The target is dynein light chain, with this sequence: MLLSPNKSRKMSDRKAVIKNADMSEEMQQDAVDCATQALEKYNIEKDIAAYIKKEFDKKYNPTWHCIVGRNFGSYVTHETRHFIYFYLGQVAILLFKSG

The starting antibody Fv, numbered sequentially along each chain, was: VH: QVQLQQSGPELVKPGASVKISCKASGYTFDNYAMSWVKQRPGEGPEWIGRILLIFGKSSSTGKFKDKATLTADKSSNTAYIHLSSLTSEDSAVYFCARPAYPRAFAYWGQGTTLTVSS VL: DIQMTQSPASLSASVGEAVTITCRLSENVDNFFAWYQQKQGKSPQLLVYRSDNLAEGVPSRFSGSGSGTQFSLKINSLQPEDFGTYYCQHSNYSTYTFGGGTKLEIK

Backbone model:
């Protein structure tokens, strides 16, 4: 688990670092915006992932998948131009379309 | 507490240029796009465009592509709109605005009144 | 381009009444539709996002609804602070389009 609020709750501590992307820059910005908002609303990693996945299904059509955590391995197949892996602070976010 | 603080009102002559600033605080500046909105007296808001701050890339509607240039200084958390070749049609209040919900602007600057007068 | 018609352009109502403001679009759109209140001389303030979700701090007397080509904002039991101008807005992220506004005045 994870993300407990701390007293300062500094938003600058959650700067995005994109590690790998096969995705347009506009969509990458959307993913970061969406994840940042998710982290402001939810503390539990599965709820954060659910928020991001649902927003991307609505905005860019199904079917999106999202994984949120600090330490995980992954092995996925994604549609071309529909993959991003990034950090917000220490939290890793994998978002991709498949299916 | 998210705050967007814009520069003060401007009175300029036709043909001049102006640069309006929007200083952001209370959030991670780079993680959000910043939009600019024009509102003439008695009219509804009109979206000018936005800057994608992760990439430093901007876009604007065709109406504004030759009028407005959107930039930002990430080190000072400040977004800018540069308006050129000013005419009386450019007299308006200009707002910076940031989303907090998908495709909706939850946070707005206080507005900057631009008056273009000979 | 999507054409957006906000109605009525102005509206007079008494404190305690209910009012409804409508935006119609020239084609079907998704539900990323928003409503704003603007007091004279101030910036717009978000009331509703994604058609029917209240923004933080917005009183429950406000509600949004609609889909496709028609979206509405309803204010139940109008209060003195609700008078001002209201704007609808749609976005496909590439563009943002605002309605022409509805001025709500005290009767």
């Amino acid at each position: 688990m994870l993300l407990s609020p701390n007293k300062s709750r500094k938003m600058s501590d959650r700067k995005a670092v994109i590690k790998n992307a096969d995705m347009s820059e506009e969509m990458q910005q959307d993913a970061v915006d969406c994840a940042t908002q998710a982290l402001e609303k939810y503390n539990i990693e599965k709820d954060i992932a659910a928020y991001i996945k649902k927003e991307f299904d609505k905005k860019y059509n199904p079917t999106w998948h999202c994984i949120v955590g600090r330490n995980f391995g992954s092995y996925v197949t994604h549609e071309t131009r529909h993959f991003i892996y990034f950090y917000l602070g220490q939290v890793a976010i994998l978002l991709f379309k498949s299916g | 507490q998210v705050q967007l603080q814009q520069s003060g009102p401007e009175l300029v002559k036709p043909g001049a240029s102006v640069k309006i600033s929007c200083k952001a605080s209370g959030y991670t500046f780079d993680n959000y796009a910043m939009s600019w909105v024009k509102q003439r007296p008695g009219e509804g808001p009109e979206w000018i465009g936005r800057i994608l701050l992760i990439f430093g890339k901007s876009s604007s509607t065709g109406k504004f592509k030759d009028k407005a240039t959107l930039t930002a200084d990430k080190s000072s958390n400040t977004a800018y709109i540069h308006l050129s070749s000013l005419t009386s049609e450019d007299s308006a209040v200009y707002f910076c605005a940031r989303p907090a919900y998908p495709r909706a602007f939850a946070y707005w600057g206080q507005g900057t009144t631009l008056t273009v007068s000979s | 381009d999507i054409q957006m018609t906000q109605s009525p352009a102005s509206l007079s109502a008494s404190v305690g009444e209910a009012v409804t403001i409508t935006c119609r679009l020239s084609e079907n759109v998704d539900n990323f539709f928003a409503w704003y209140q603007q007091k004279q001389g101030k910036s717009p303030q978000l009331l509703v996002y994604r058609s029917d979700n209240l923004a933080e701090g917005v009183p429950s007397r406000f509600s949004g609804s609609g889909s496709g080509t028609q979206f509405s904002l309803k204010i139940n039991s109008l209060q003195p602070e609700d008078f001002g101008t209201y704007y609808c807005q749609h976005s496909n992220y590439s563009t943002y389009t605002f309605g022409g506004g509805t001025k709500l005045e005290i009767k």

All structures and effects on binding described here were computed predictions, not measurements.

## Asn31 and Tyr32

Heavy-chain Asn31Gln/Tyr32Phe scored far below the starting design, the first template, and could not be placed confidently on the target. Asn31, in CDR-H1, had hydrogen-bonded to target Thr36 and the backbone of Arg14 and Ala16, a network that a longer glutamine may not fit. Phenylalanine also lacked the hydroxyl that linked Tyr32 to target Glu40.

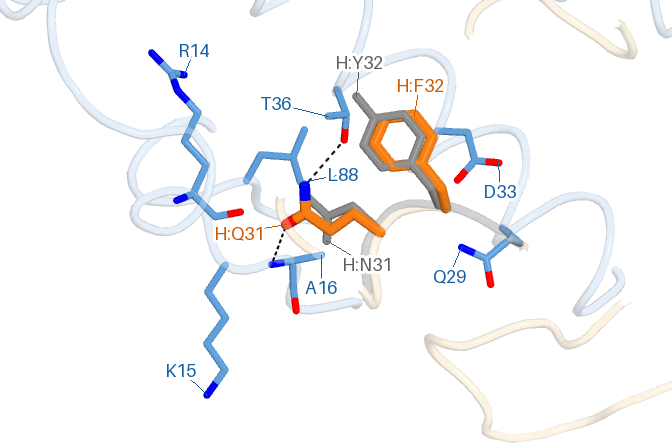
Heavy-chain Asn31Gln/Tyr32Phe near target Arg14, Ala16 and Thr36, with old side chains gray, new ones orange and target residues blue. Only one of the repeated predictions is pictured each time, with dashes for its possible hydrogen bonds; the text follows the consensus of the predictions, so the two can differ.

## Tyr32 and Leu53

Heavy-chain Tyr32His/Leu53Pro scored level with the template, which was kept. Histidine traded the hydrogen bond to target Glu40 for one to Asp33, while proline, in CDR-H2, lost a backbone bond to target Gln29. Either the changes offset each other or neither mattered much.

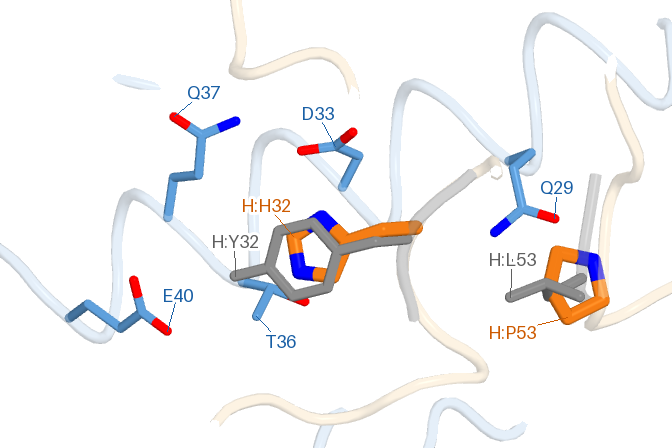
Heavy-chain Tyr32His/Leu53Pro beside target Gln29, Asp33 and Glu40.

## Leu52 and Ala100

With heavy-chain Leu52Tyr/Ala100Tyr, the score fell far below the template's, and no reliable complex emerged. Leu52 had rested against target Glu26 and Gln29, and Ala100, in CDR-H3, had grazed target Gln37. Either site may have lacked room for a ring.

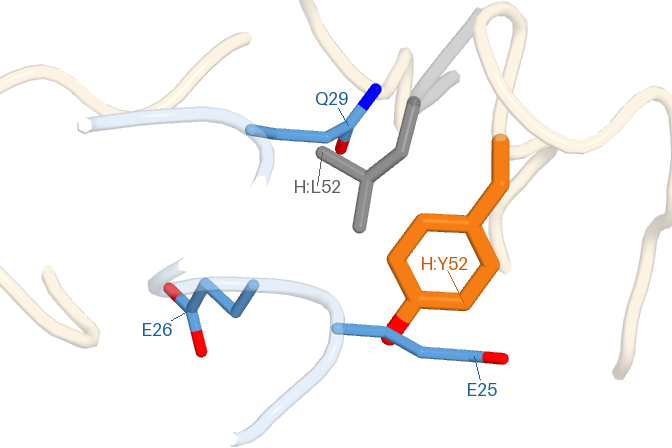
Heavy-chain Leu52Tyr near target Glu25, Glu26 and Gln29.

## Tyr32 and Tyr93

Heavy-chain Tyr32Val with light-chain Tyr93Arg left the score about unchanged and was not adopted. Valine lay against target Asp33 instead of Thr36 and Glu40. Arginine only brushed target Glu26, where Tyr93 had packed against both Glu26 and Lys59. Neither tyrosine appeared essential.

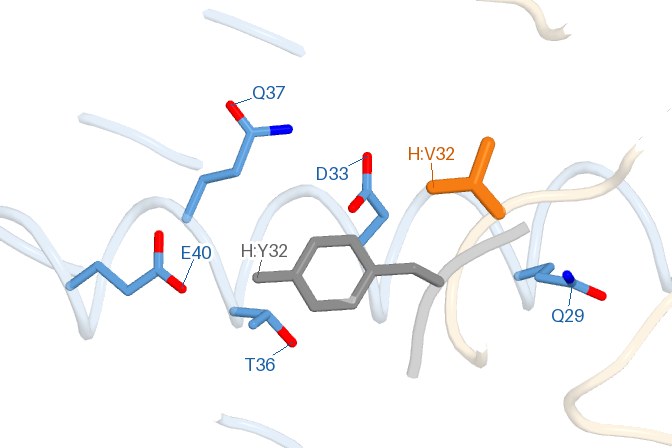
Heavy-chain Tyr32Val near target Asp33, Thr36 and Glu40.

## Arg50 and Ile54

Heavy-chain Arg50Val/Ile54Ser came in below the template, with its placement uncertain. Valine could not replace Arg50's salt bridge to target Glu26, and small, polar serine was probably a poor match for target Ile18 and Val32, which Ile54 had covered.

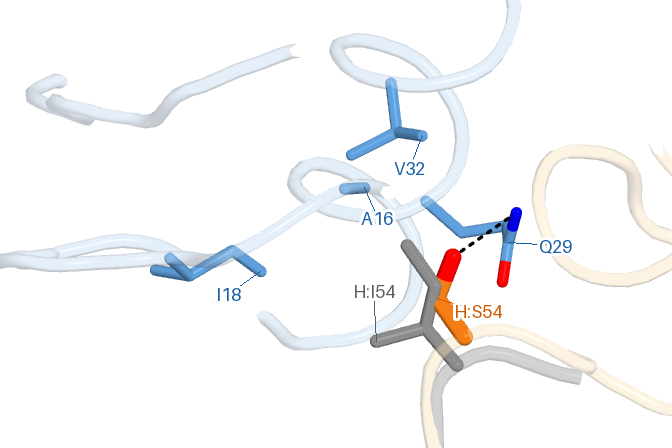
Heavy-chain Ile54Ser near target Ile18, Gln29 and Val32.

## Asp30 in both chains

Heavy-chain Asp30Thr with light-chain Asp30Lys scored above the template and replaced it. The heavy-chain position gave up a salt bridge to target Lys15 and formed a backbone hydrogen bond to Gln29. In CDR-L1, where aspartate had made no lasting contact, the longer lysine hydrogen-bonded to target Asn61 and the backbone of Lys58. That added reach may have helped, though the replacements were not tested separately.

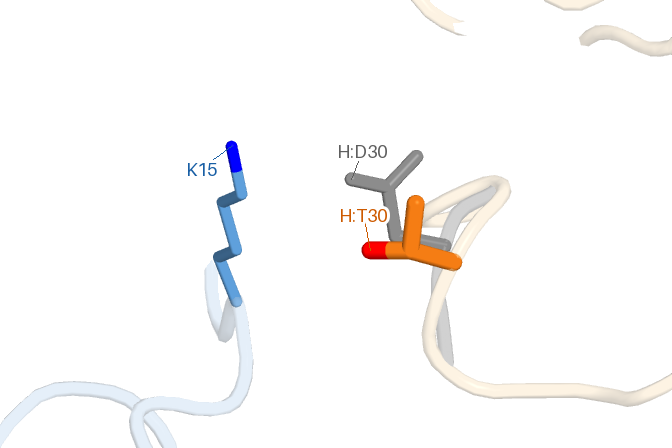
Heavy-chain Asp30Thr beside target Lys15.

## Leu52, Pro102 and Phe32

Heavy-chain Leu52Pro/Pro102Ser with light-chain Phe32Tyr scored below the new template. Serine and tyrosine both gained hydrogen bonds to target Glu55, and new salt bridges reached target Asp30. Proline at 52, however, kept only target Gln29 and lost Glu25 and Glu26. The lost packing may have outweighed the polar gains.

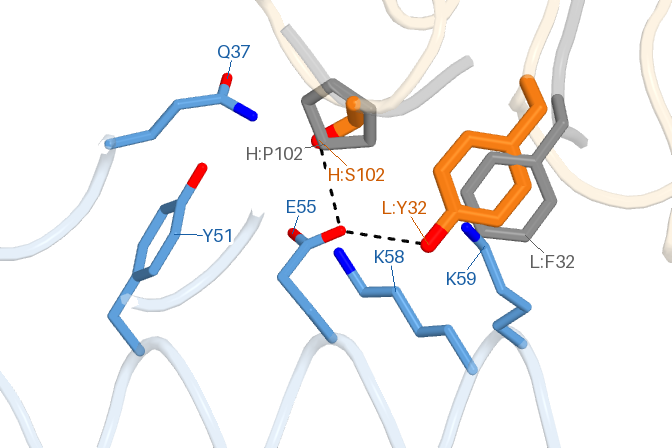
Light-chain Phe32Tyr and heavy-chain Pro102Ser near target Glu55, Lys58 and Lys59.

## Asn31 and Tyr32 revisited

The score for heavy-chain Asn31Ser/Tyr32Phe was below the template's. Serine merely rested on target Thr36, without asparagine's hydrogen bonds to that residue and the target backbone. Phenylalanine kept tyrosine's packing and added target Gln37, making position 31 the likelier cause.

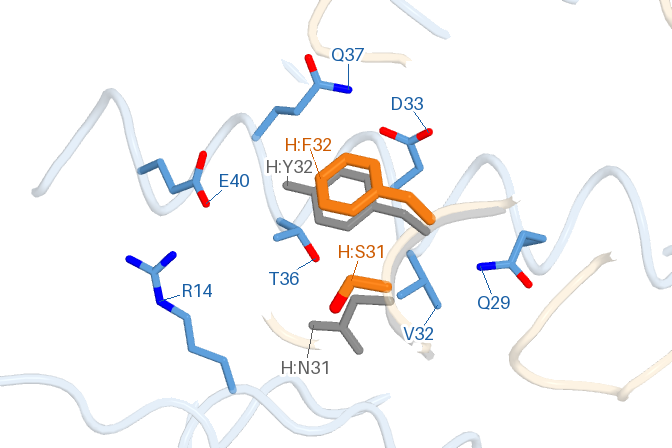
Heavy-chain Asn31Ser/Tyr32Phe near target Arg14, Asp33 and Thr36.

## Asn31 and Leu53

Heavy-chain Asn31Tyr/Leu53Asn landed far below the template and yielded no trustworthy pose. A bulky ring was unlikely to reproduce Asn31's close bonds to the target backbone. Leu53 had bonded to target Gln29 through its own backbone, so its share in the drop was unclear.

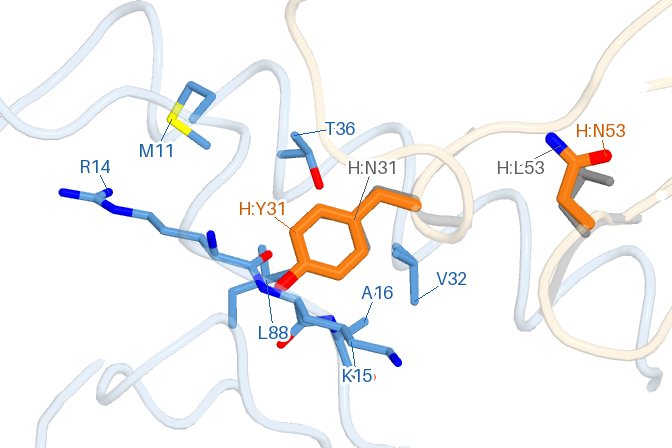
Heavy-chain Asn31Tyr/Leu53Asn overlaid on the template's pose, near target Arg14, Ala16 and Thr36.

## Lys57 and Tyr101

Heavy-chain Lys57Arg/Tyr101Gln rose above the template, and both replacements were carried forward. Arginine preserved the salt bridge to target Glu25. Tyr101 had been only skimming target Gln37 and Lys41, and glutamine made similarly faint contacts around target Asp33, Gln37 and Glu55. Heavy-chain Tyr32 gained packing on target Gln37, but these small shifts did not clearly explain the improvement.

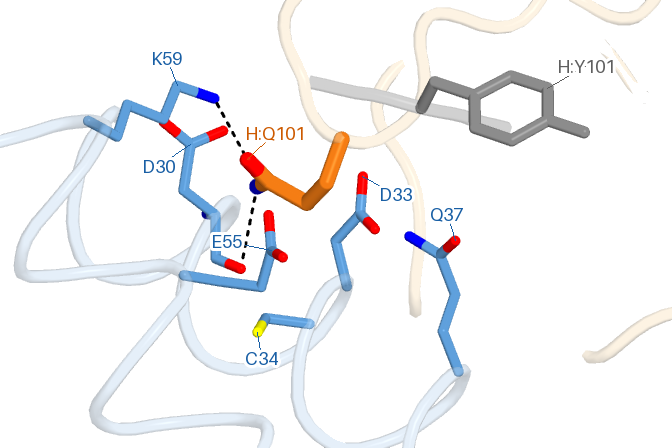
Heavy-chain Tyr101Gln near target Asp33, Gln37 and Glu55, with the earlier binder overlaid on the new pose.

## Ile54 and Lys30

Pairing heavy-chain Ile54Asn with light-chain Lys30Val put the score far below the template's, with no dependable binding position. Asparagine brought a polar group to the site facing hydrophobic target Ile18 and Val32, while valine could not make lysine's hydrogen bond to target Asn61. Either could have been responsible.

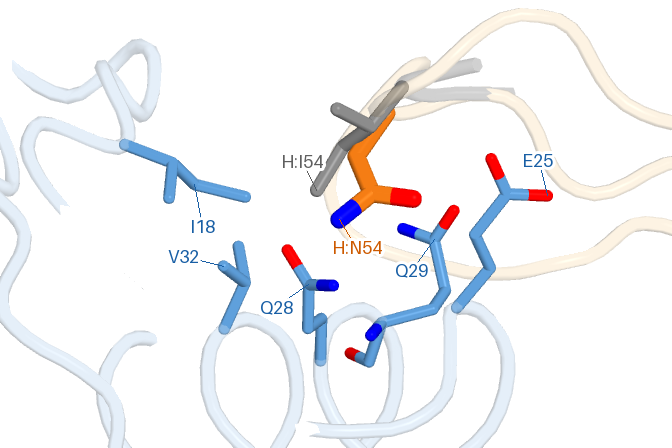
Heavy-chain Ile54Asn overlaid on the template's pose, near target Ile18 and Val32.

## Leu53 and Ile54

Heavy-chain Leu53Pro/Ile54Leu scored below the template. Proline, which has no backbone NH, again lost the bond to target Gln29. Leucine kept its own backbone bond and touched target Ile18, but no longer packed on Gln29 or Val32. The two neighbors together may have loosened the loop's fit.

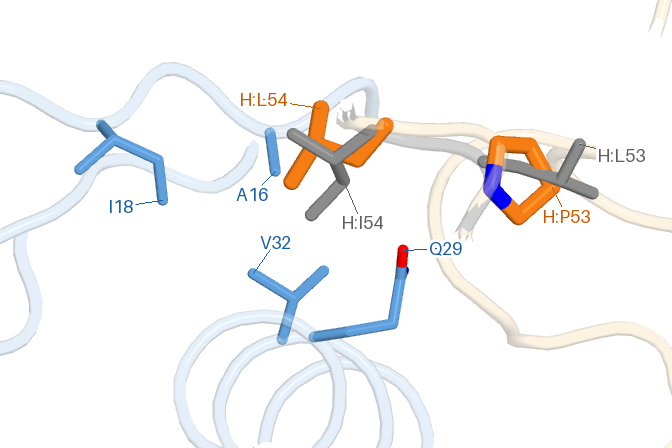
Heavy-chain Leu53Pro/Ile54Leu near target Ile18, Gln29 and Val32.

## Leu53 and Gln101

Heavy-chain Leu53Ala/Gln101Asn dropped far below the template, and its placement was unresolved. Both side chains became shorter, yet Leu53 had contacted target Gln29 through its backbone and Gln101 had touched the target only lightly. Those contacts did not account for so large a fall.

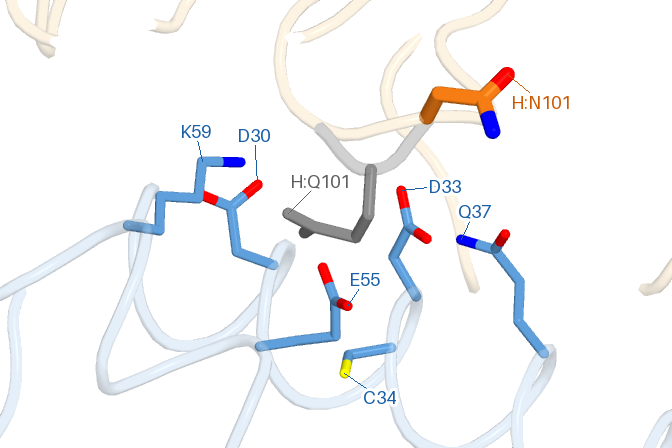
Heavy-chain Gln101Asn overlaid on the template's pose, near target Asp33, Gln37 and Glu55.

## Phe55, Arg57 and Lys30

Heavy-chain Phe55Leu/Arg57Pro with light-chain Lys30Tyr scored far below the template, without a convincing complex. The variant removed a ring that had covered target Ile18, Glu25 and Gln28, the arginine paired with Glu25, and the lysine bonded to Asn61. Their effects could not be separated.

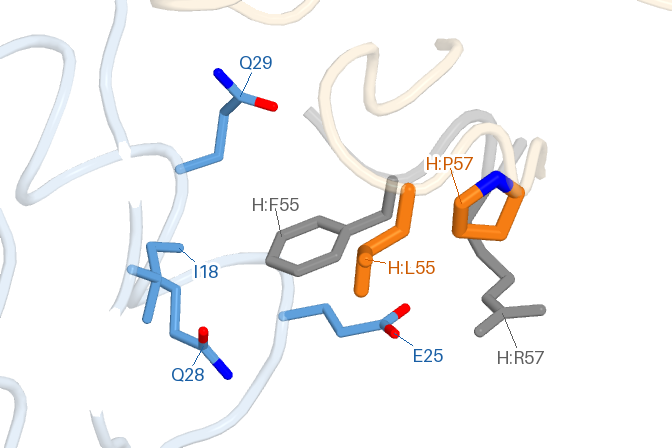
Heavy-chain Phe55Leu/Arg57Pro overlaid on the template's pose, near target Ile18, Glu25 and Gln28.

## Ile54, Pro99 and Tyr93

Heavy-chain Ile54Leu/Pro99Lys with light-chain Tyr93Ser scored above the template and took its place. Where proline had hardly reached target Asp33, lysine formed a salt bridge with target Asp30, despite lying near the like-charged target Lys59. Leucine, now beside Leu53 rather than proline, packed on both target Ile18 and Val32. Serine gave up only a faint touch on target Glu26. The salt bridge was a plausible source of the gain, but was not isolated.

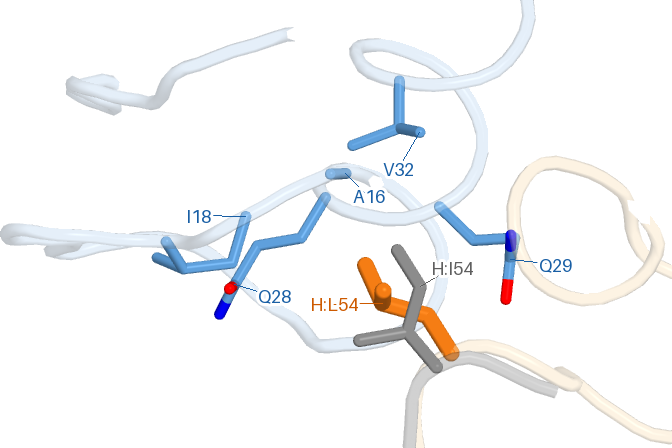
Heavy-chain Ile54Leu near target Ile18, Gln29 and Val32.

## Leu52 and Phe55

Heavy-chain Leu52Met/Phe55Leu fell below the template. Methionine lost contact with target Glu25, and the smaller leucine at 55 lost target Gln28. Heavy-chain Leu54 picked up Gln28 and Gln29, but this stretch of target helix seemed to prefer the original shapes.

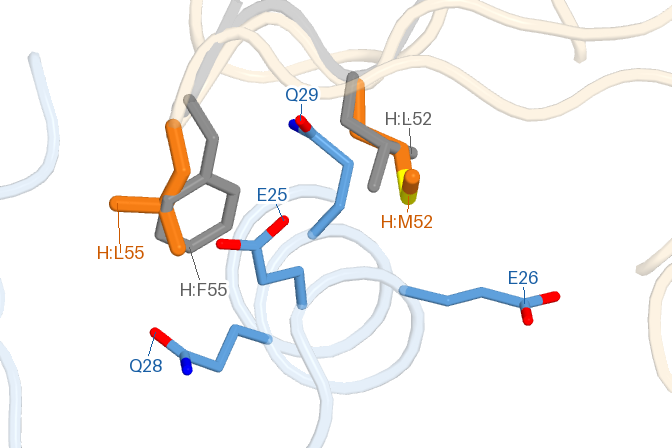
Heavy-chain Leu52Met/Phe55Leu near target Glu25, Glu26, Gln28 and Gln29.

## Thr28, Leu52 and Leu53

Heavy-chain Thr28Ser/Leu52Val/Leu53Gln came out far below the template. Serine still bonded to the target backbone but lost threonine's packing on Ser12, Arg14 and Lys15, and valine no longer reached target Glu25 or Glu26. Backbone bonds to target Gln29 vanished from heavy-chain positions 30, 53 and 54, suggesting that the central fit had been disturbed.

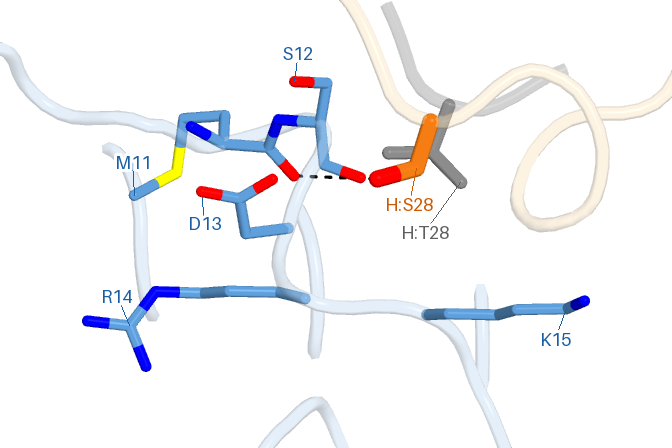
Heavy-chain Thr28Ser beside target Met11 through Lys15.

## Thr28 and Thr30

Heavy-chain Thr28Leu/Thr30Ser roughly matched the template's score and was not kept. Leucine exchanged hydrogen bonds to the backbone of target Ser12, Asp13 and Arg14 for packing on Met11 and Arg14, while serine retained the backbone bond to target Gln29. This target loop appeared to accept either polar or nonpolar contact.

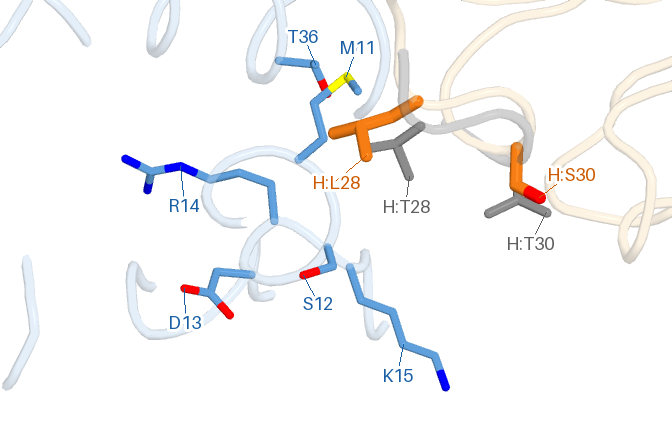
Heavy-chain Thr28Leu/Thr30Ser near target Met11, Ser12 and Arg14.

## What the predictions favor

The best design combined heavy-chain Asp30Thr/Ile54Leu/Lys57Arg/Pro99Lys/Tyr101Gln with light-chain Asp30Lys/Tyr93Ser. It scored far above the start, with a confidently predicted interface.

Its sequence was: VH: QVQLQQSGPELVKPGASVKISCKASGYTFTNYAMSWVKQRPGEGPEWIGRILLLFGRSSSTGKFKDKATLTADKSSNTAYIHLSSLTSEDSAVYFCARKAQPRAFAYWGQGTTLTVSS VL: DIQMTQSPASLSASVGEAVTITCRLSENVKNFFAWYQQKQGKSPQLLVYRSDNLAEGVPSRFSGSGSGTQFSLKINSLQPEDFGTYYCQHSNSSTYTFGGGTKLEIK

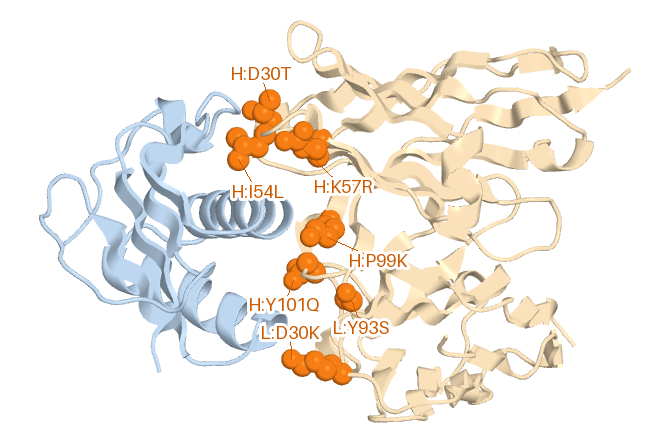
The final complex, with the target pale blue, the binder pale orange and side chains that differ from the start as orange spheres.

The predictions favored an interface centered on target Gln29, which hydrogen-bonded to the backbone of heavy-chain residues 30, 31, 53 and 54. Heavy-chain position 31 suited asparagine, whose compact amide could bond to the target's Arg14 and Ala16 backbone and to Thr36. In CDR-H2, the preferred side chains were leucine at 52 and 53, isoleucine or leucine at 54 over target Ile18 and Val32, and phenylalanine at 55.

Around that center, the better designs set positive charges at heavy-chain 50, 57 and 99 against target Glu26, Glu25 and Asp30. Light-chain Arg50 paired with target Glu55, and light-chain Lys30 reached target Asn61. Heavy-chain 28 and 32 and light-chain 93 appeared more tolerant.

Because replacements were always combined, the cautions are inferences. The predictions argued against replacing heavy-chain Asn31, Leu52 or Phe55, putting a polar residue at heavy-chain 54, removing the basic side chains that reached the target, or gaining polar contacts at the expense of the CDR-H2 packing.